An antibody facing this site on TusB has a mixed surface to satisfy. Greasy side chains lie among charged residues, histidines and exposed backbone, so the binder must cover the nonpolar patches without stranding the polar groups beside them. The protein comes from Endozoicomonadaceae bacterium Pac_P3-11-1.

Target sequence: MNTLHIVNKPGSPLALCQRAILPDDGILFIEDGVYCIKENLDDMKNLTQEQSIYCLKTDCQARGIVTIHPHISVIDYDIFVTLSCQYDQVISWF

Starting antibody Fv: VH: QVQLQESGPGLVAPSQSLSITCTVSGFRLIIYPLNWVRQPPGKGLEWLGMIQLQGGTLYNSALKSRLSISKDNSKSQVFLKMNSLHTDDTARYYCARPASFGIAYWGQGTTVTVSS VL: DIVLTQSPASLSASVGETVTITCRASGNVGNGLAWYQQKQGKSPQLLVYYVDNLQDGVPSRFSGSGSGTQYSLKINSLQPDDFGSYYCQHSRRLTTFGGGTKLEIK

In silico complex, binder last:
């Protein structure tokens, strides 16, 4: 059972997500959550090697986030909908 | 199990085009991006580019004008095309999948020789 | 583009020795620095990501360190299986490998 985790801000939502996330899960950053993927990636260091990492393109553009690690997938809303169908469940951490 | 297998032409003449196919299993291309890396004989690793899950591409700046990466998610295949080959393009070509923040899964590579 | 310069280009050492390989970046690469081992005739293998995190299955005698523009891979108590080539790699906007360090048995 694979879960897509959605995180909309740094701090507690990310921390709680990190405690629940499993190998083969995905994590998608939206809204202010995209600040978690800024250069240096210190907040992301505890994720396992098997997780897929995404961020929403419009939220990154709106916040001036232009330098993104190449292994993080920058996606539009249509791909977000597609991803929601690829995972068994979706959990939001707001 | 994550597996990647490159398939290429072996021998190609200068000025022609190179086409290599990476066939993957154990993961889905709609979920993960994929990298291409080459290694000339006796030399180091050179990153060529990558394709992200929605089809966006990044390329090595020095090679960008000659490279094209595409994929077919339904066939689990990624394609590398390089135009205007030189003998210096002789190398072993790898496809590789990242895991978080490292390139953890590599194919065995396929050797391409550019010679007349 | 950021250039990675590895030193030394080659290194001879005996089993049981401790060696350090360095990687210097032409600009700040942050924490996006990784290390790879490649044995002759084989595909590269990820050793270290995020400067100092060991990939699963990598022995603890390997360690990474550094920040800014200076990074190192240290191998304590060399084993016969450790001989081969080592590459650093950054992934800031684009991905680049260092030129490599060949570690040979003395």
């Amino acid at each position: 059972m694979n879960t897509l985790h959605i995180v909309n801000k740094p701090g507690s939502p990310l921390a709680l997500c990190q405690r629940a996330i499993l190998p083969d899960d995905g994590i998608l950053f939206i809204e202010d959550g995209v600040y978690c993927i800024k250069e240096n990636l210190d907040d992301m260091k505890n994720l396992t090697q098997e997780q897929s990492i995404y961020c929403l393109k419009t939220d990154c553009q709106a916040r001036g986030i232009v330098t993104i690690h190449p292994h993080i997938s920058v996606i539009d809303y249509d791909i977000f909908v597609t991803l929601s169908c690829q995972y068994d469940q979706v959990i939001s951490w707001f | 199990q994550v597996q990647l297998q490159e398939s290429g032409p072996g021998l190609v003449a200068p000025s022609q085009s190179l086409s290599i196919t990476c066939t993957v299993s154990g993961f889905r291309l709609i979920i993960y991006p994929l990298n291409w890396v080459r290694q000339p004989p006796g030399k180091g690793l050179e990153w060529l580019g990558m394709i992200q899950l929605q089809g966006g591409t990044l390329y090595n700046s020095a090679l960008k004008s000659r490279l094209s990466i595409s994929k077919d998610n339904s066939k689990s295949q990624v394609f590398l095309k390089m135009n205007s080959l030189h003998t210096d393009d002789t190398a072993r070509y790898y496809c590789a999948r990242p895991a978080s923040f490292g390139i953890a899964y590599w194919g065995q590579g396929t050797t391409v020789t550019v010679s007349s | 583009d950021i250039v990675l310069t590895q030193s030394p280009a080659s290194l001879s050492a005996s089993v049981g020795e401790t060696v350090t390989i360095t990687c210097r970046a032409s600009g700040n690469v942050g924490n996006g620095l990784a290390w790879y081992q490649q044995k002759q005739g084989k595909s590269p293998q990820l050793l270290v990501y995020y400067v100092d995190n060991l990939q699963d299955g990598v022995p603890s005698r390997f360690s990474g360190s550094g920040s800014g523009t200076q990074y190192s891979l240290k191998i304590n108590s060399l084993q016969p299986d450790d001989f081969g080539s080592y590459y650093c790699q950054h992934s800031r906007r684009l991905t680049t490998f260092g030129g490599g360090t060949k570690l040979e048995i003395k």

All structures and outcomes here are computed predictions, and none has been measured. Each design is built on and compared with the baseline, the best design so far. Antibody residues are marked VH or VL and numbered sequentially along each chain; unmarked residues belong to TusB.

## Design 1: two VH loops

Q: What does VH I31Q+A99L do?

A: Predicted binding is reduced. In the baseline, the VH I31 backbone hydrogen-bonds to Y54, and VH A99 rests against Q49. The mutant has no reliable pose, so neither mutation can be singled out. Both are dropped.

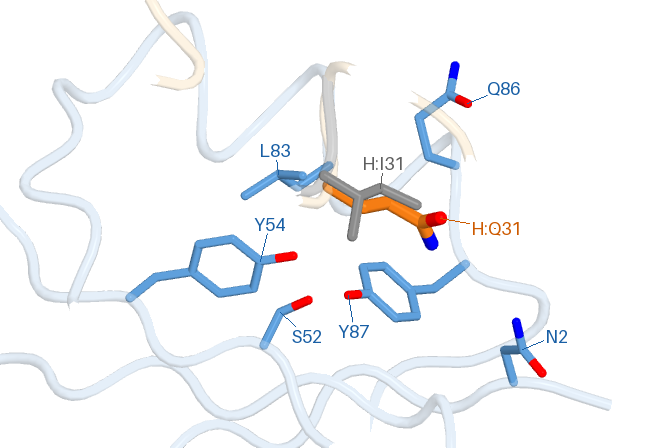
VH I31Q near S52, Y54 and Y87, with the old side chain gray, the new one orange and target residues blue. The close-ups each come from a single predicted structure, whose polar contacts are dashed; some don't hold up in repeat predictions, and the text doesn't count them.

## Design 2: both third loops

Q: How does VH P98Q + VL R93G fare?

A: Predicted binding is essentially unchanged. VH Q98 lies against H71 as the proline did, and VL 93 only grazes P70 either way. VH S100 trades its Q49 contacts for a backbone hydrogen bond with Q51. The baseline stays.

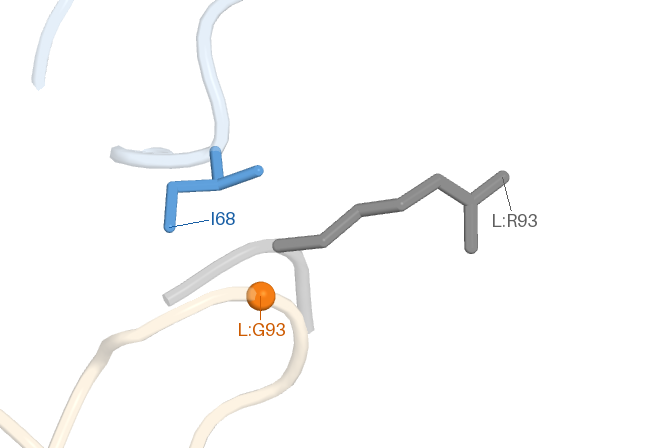
VL R93G near I68.

## Design 3: three new rings

Q: What about VH I31P+F101H with VL Q55Y?

A: Predicted affinity falls sharply. Baseline VH F101 nestles among L41, M44, I53, H69 and I72, a largely nonpolar pocket that may suit histidine poorly. However, no dependable pose emerges, and the other mutations could contribute.

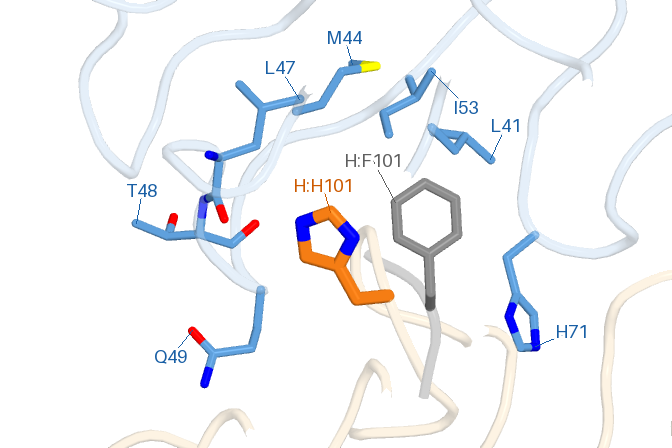
VH F101H near L41, M44 and I53.

## Design 4: moving an arginine

Q: What follows from VH R28P + VL T95R?

A: The pair is predicted to destabilize the complex greatly. Proline cannot supply the side-chain hydrogen bond from VH R28 to Q86, and a long cation replaces VL T95 beside P70. With the pose uncertain, their effects cannot be separated.

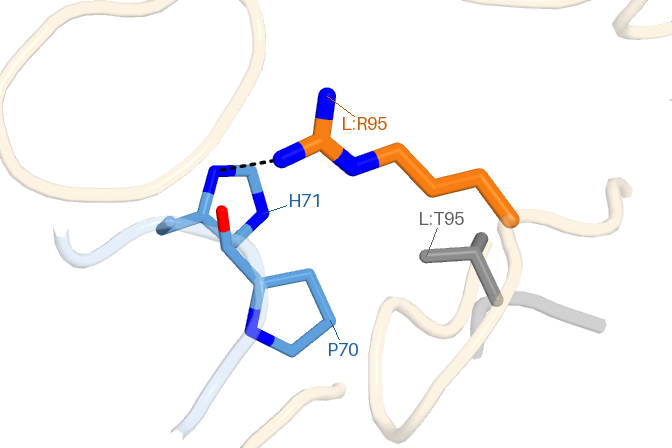
VL T95R near P70 and H71.

## Design 5: glutamine and tyrosine

Q: How does VH G102Q + VL R92Y compare?

A: Predicted binding is improved, and this becomes the baseline. VL 92 exchanges a salt bridge with E39 for aromatic packing on L41 and H69. VH 102 still only brushes H71, but VH P33 and VH N35 now engage that histidine. The added contacts may outweigh the lost ones, though neither mutation is tested alone.

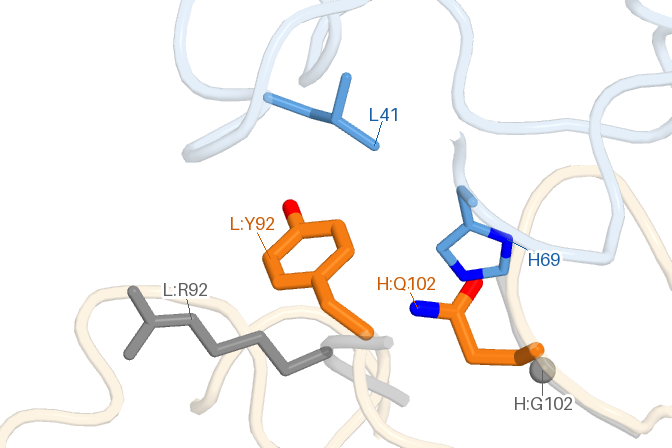
VL R92Y and VH G102Q with L41 and H69, the old binder overlaid on the new pose.

## Design 6: VH position 28

Q: What does VH R28P do by itself?

A: Predicted affinity falls. The hydrogen bond to Q86 disappears, and proline hardly reaches that residue. New packing elsewhere does not compensate, suggesting that a long hydrogen-bond donor is useful here. The arginine stays.

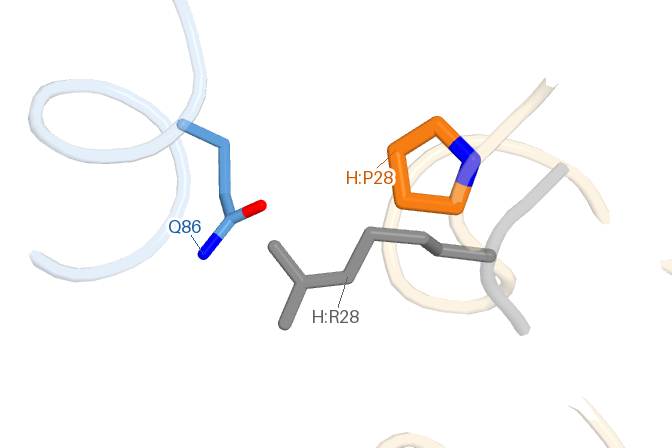
VH R28P beside Q86.

## Design 7: the first VH loop

Q: And VH I31P+N35T?

A: Predicted binding is reduced. VH P31 keeps the backbone bond to Y54 and adds packing on L83 and Y87, but the shorter VH T35 loses hold of H71. The bond from VH R28 to Q86 also goes. These losses plausibly outweigh the new packing.

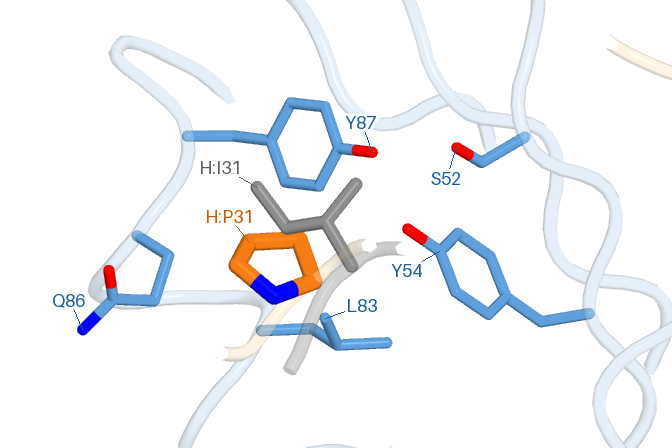
VH I31P near Y54, L83, Q86 and Y87.

## Design 8: three VL loops

Q: What happens with VL G30D+Y50V+T95F?

A: The trio is predicted to stabilize the complex and is carried forward. VL V50 fits against L41, D42 and K45, where tyrosine packed only on K45. VL F95 covers H69, P70 and H71, which threonine did not steadily reach, while VL D30 merely skims N40. Better nonpolar coverage is a likely explanation, with the credit shared.

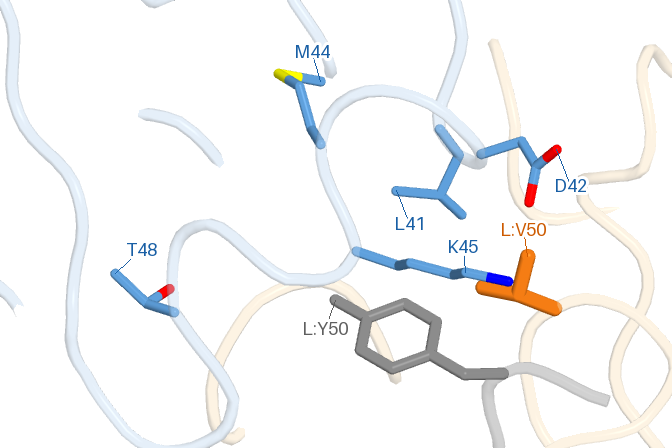
VL Y50V near L41, D42 and K45.

## Design 9: a charge reversal

Q: What is the effect of VL R93D?

A: Predicted affinity falls, so the arginine remains. It only skirts T67 and P70, and aspartate similarly skirts P70. Hydrogen bonds from VH Q54 to D76 and VH S100 to T48 vanish, but the local contacts do not explain the result.

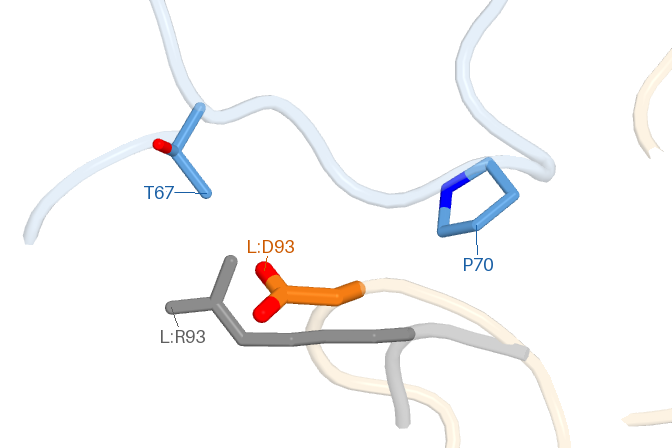
VL R93D near T67 and P70.

## Design 10: VH position 31

Q: What does VH I31Q do alone on this baseline?

A: Predicted affinity rises sharply, giving a new baseline. The VH Q31 backbone bonds to S52 as well as Y54, and the residue packs on Y87. Next door, VH I30 gains L83 and VH Y32 gains Q51 and S52, so the whole loop appears better seated. Design 1 included this mutation, but with VH A99L and on a different baseline.

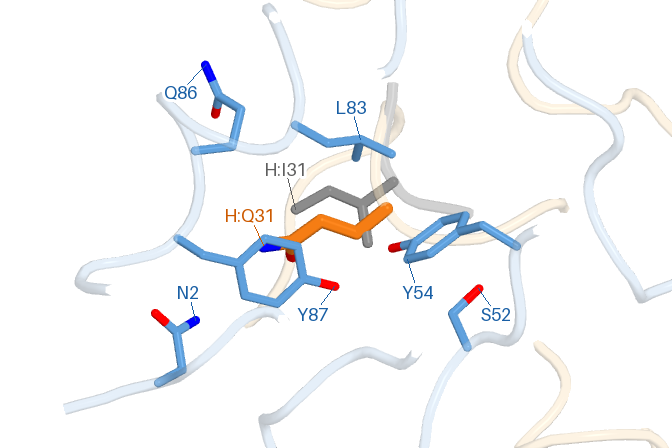
VH I31Q near S52, Y54, L83 and Y87.

## Design 11: two polar substitutions

Q: Where does VH L53N + VL S91D lead?

A: Predicted binding is greatly reduced. VH 53 swaps packing on Y54 and S73 for a hydrogen bond to S73, and VL D91 forms a salt bridge with K45. Meanwhile, VH R28 and VH I30 lose contacts on the helix spanning I79 to Q86. The new polar pairs apparently cannot repay those losses.

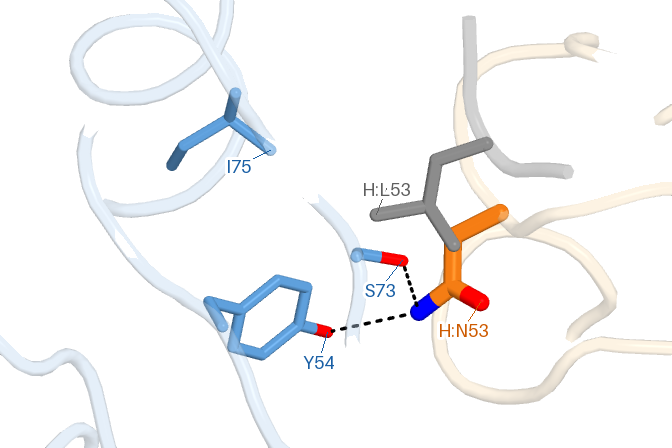
VH L53N near Y54 and S73.

## Design 12: VL position 30

Q: How about VL D30P?

A: It is predicted to destabilize the complex severely. Proline packs on E39, whereas aspartate only grazed N40. Far away, VH R28 loses Q86 and VH I30 loses I79 and Q86. A stiffer loop may shift the whole antibody.

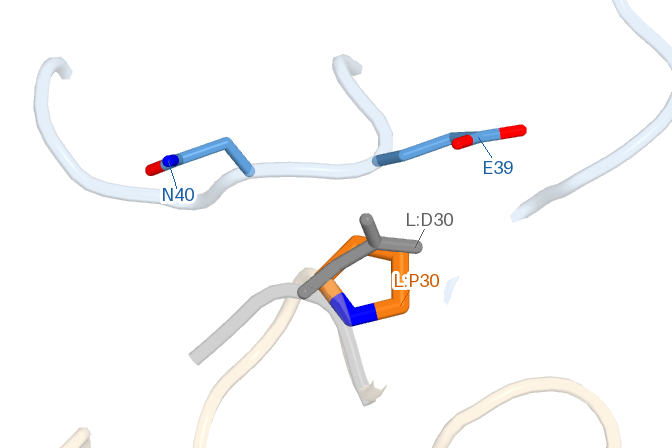
VL D30P near E39 and N40, the old binder overlaid on the new pose.

## Design 13: VH position 101

Q: What does VH F101L change?

A: Predicted binding is reduced. Leucine keeps the packing on H69 and I72 and the backbone bond to H71, but no longer reaches L41, M44 or I53. Being hydrophobic seems insufficient; the pocket probably needs the ring's size too.

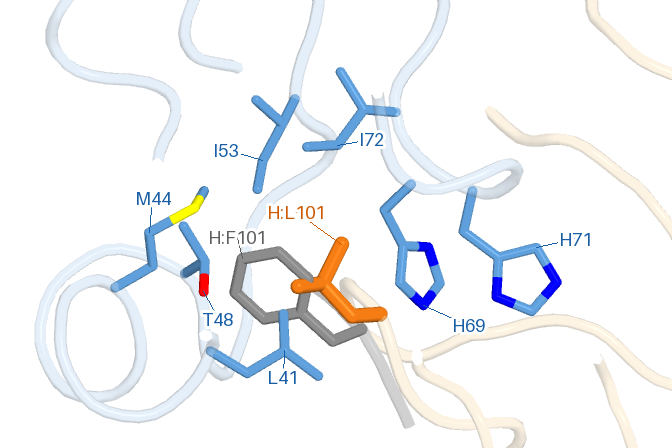
VH F101L among L41, M44, I53, H69 and I72.

## Design 14: aromatic substitutions

Q: What comes of VH L58F+I103W with VL Y92H?

A: Predicted affinity falls steeply. VH F58 loses the leucine's contact with P70, and VH W103 stays marginal to H71. VL H92 scarcely meets H69, giving up the tyrosine's packing on E39, L41 and H69 and its bond to the E39 backbone. Either loss could contribute.

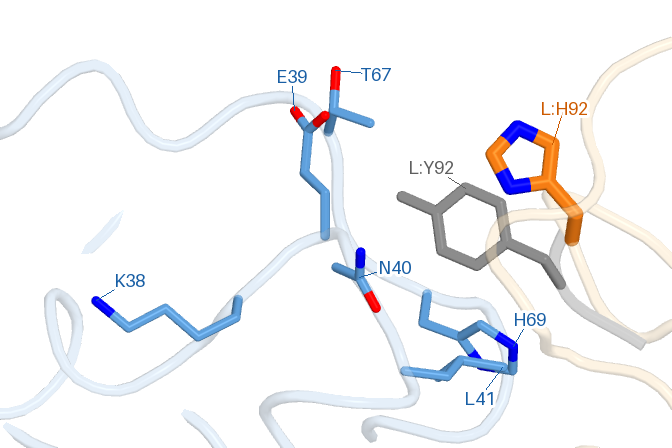
VL Y92H near E39, L41 and H69.

## Design 15: alanine, aspartate and tryptophan

Q: How does VH Q31A+Q54D with VL R93W do?

A: The set is predicted to destabilize the complex. VH A31 retains the backbone bonds but loses Y87. VH D54 gives up the glutamine's hydrogen bond to D76, which another acid would tend to repel. VL W93 adds packing on P70, apparently too little to compensate.

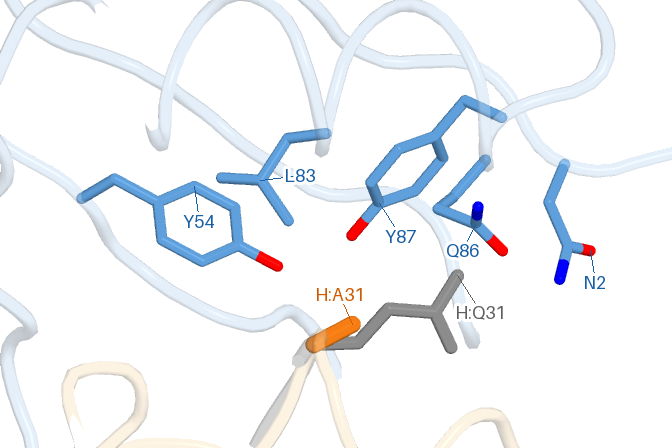
VH Q31A near Y54, L83 and Y87.

## Design 16: two alanines and an arginine

Q: What about VL V50A+S91A+F95R?

A: Predicted binding is strongly reduced. The mutations shrink the valine beside L41 and put a charge where phenylalanine covered H69, P70 and H71. Lost packing is plausible, but no trustworthy pose is available to show it.

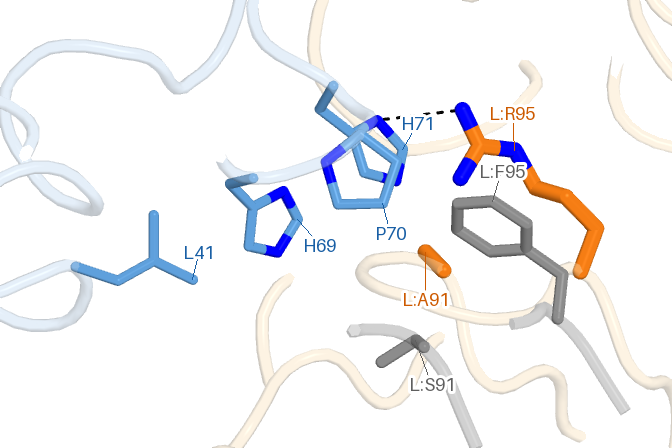
VL F95R and VL S91A near L41, H69, P70 and H71.

## Design 17: VL position 50

Q: What does VL V50Q do?

A: Predicted affinity drops sharply. Glutamine makes only glancing contact with K45, abandoning the valine's packing on L41, D42 and K45. Despite the nearby charges, this spot seems to prefer a compact nonpolar group.

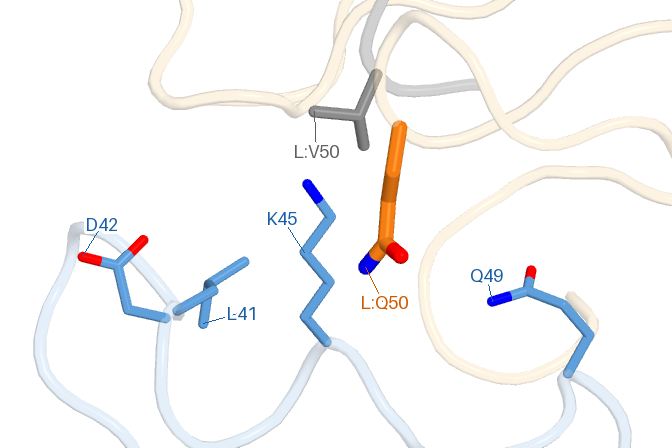
VL V50Q near L41, D42 and K45.

## The resulting antibody

Design 10 is the best overall. It carries VH I31Q+G102Q and VL G30D+Y50V+R92Y+T95F, has a confidently modelled interface, and shows greatly improved predicted binding over the start.

Final sequence: VH: QVQLQESGPGLVAPSQSLSITCTVSGFRLIQYPLNWVRQPPGKGLEWLGMIQLQGGTLYNSALKSRLSISKDNSKSQVFLKMNSLHTDDTARYYCARPASFQIAYWGQGTTVTVSS VL: DIVLTQSPASLSASVGETVTITCRASGNVDNGLAWYQQKQGKSPQLLVYVVDNLQDGVPSRFSGSGSGTQYSLKINSLQPDDFGSYYCQHSYRLFTFGGGTKLEIK

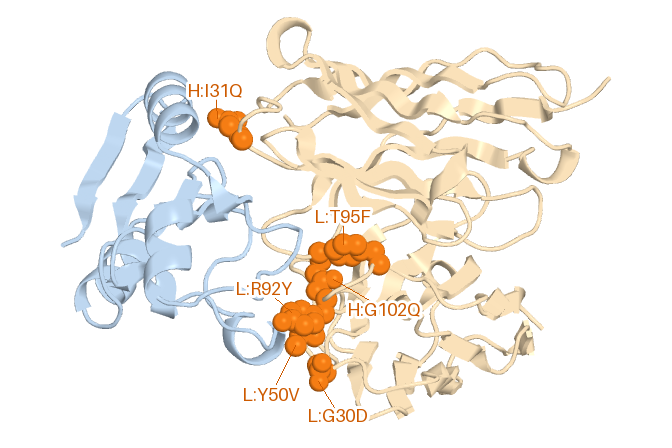
The final complex, with TusB pale blue, the antibody pale orange and mutated side chains as orange spheres.

## What TusB wants

The predictions favor a large nonpolar ring at VH 101, filling the pocket around L41, M44 and I53, and a compact valine at VL 50 against L41, D42 and K45. Tyrosine at VL 92 and phenylalanine at VL 95 cover the patch around H69, although their support comes from combined mutations.

On the polar side, they favor glutamine at VH 31, with its backbone bonded to S52 and Y54, and arginine at VH 28 reaching Q86. The modelled interface also uses VH N35 against H71, VH Q54 against D76 and VH S100 along the loop from T48 to Q51, with VH I30 and VH L53 adding nonpolar packing.

The predictions argue against proline at VH 28 or VL 30, leucine at VH 101, glutamine at VL 50 and aspartate at VL 93. More broadly, they discourage trading well-fitted packing for a new polar contact.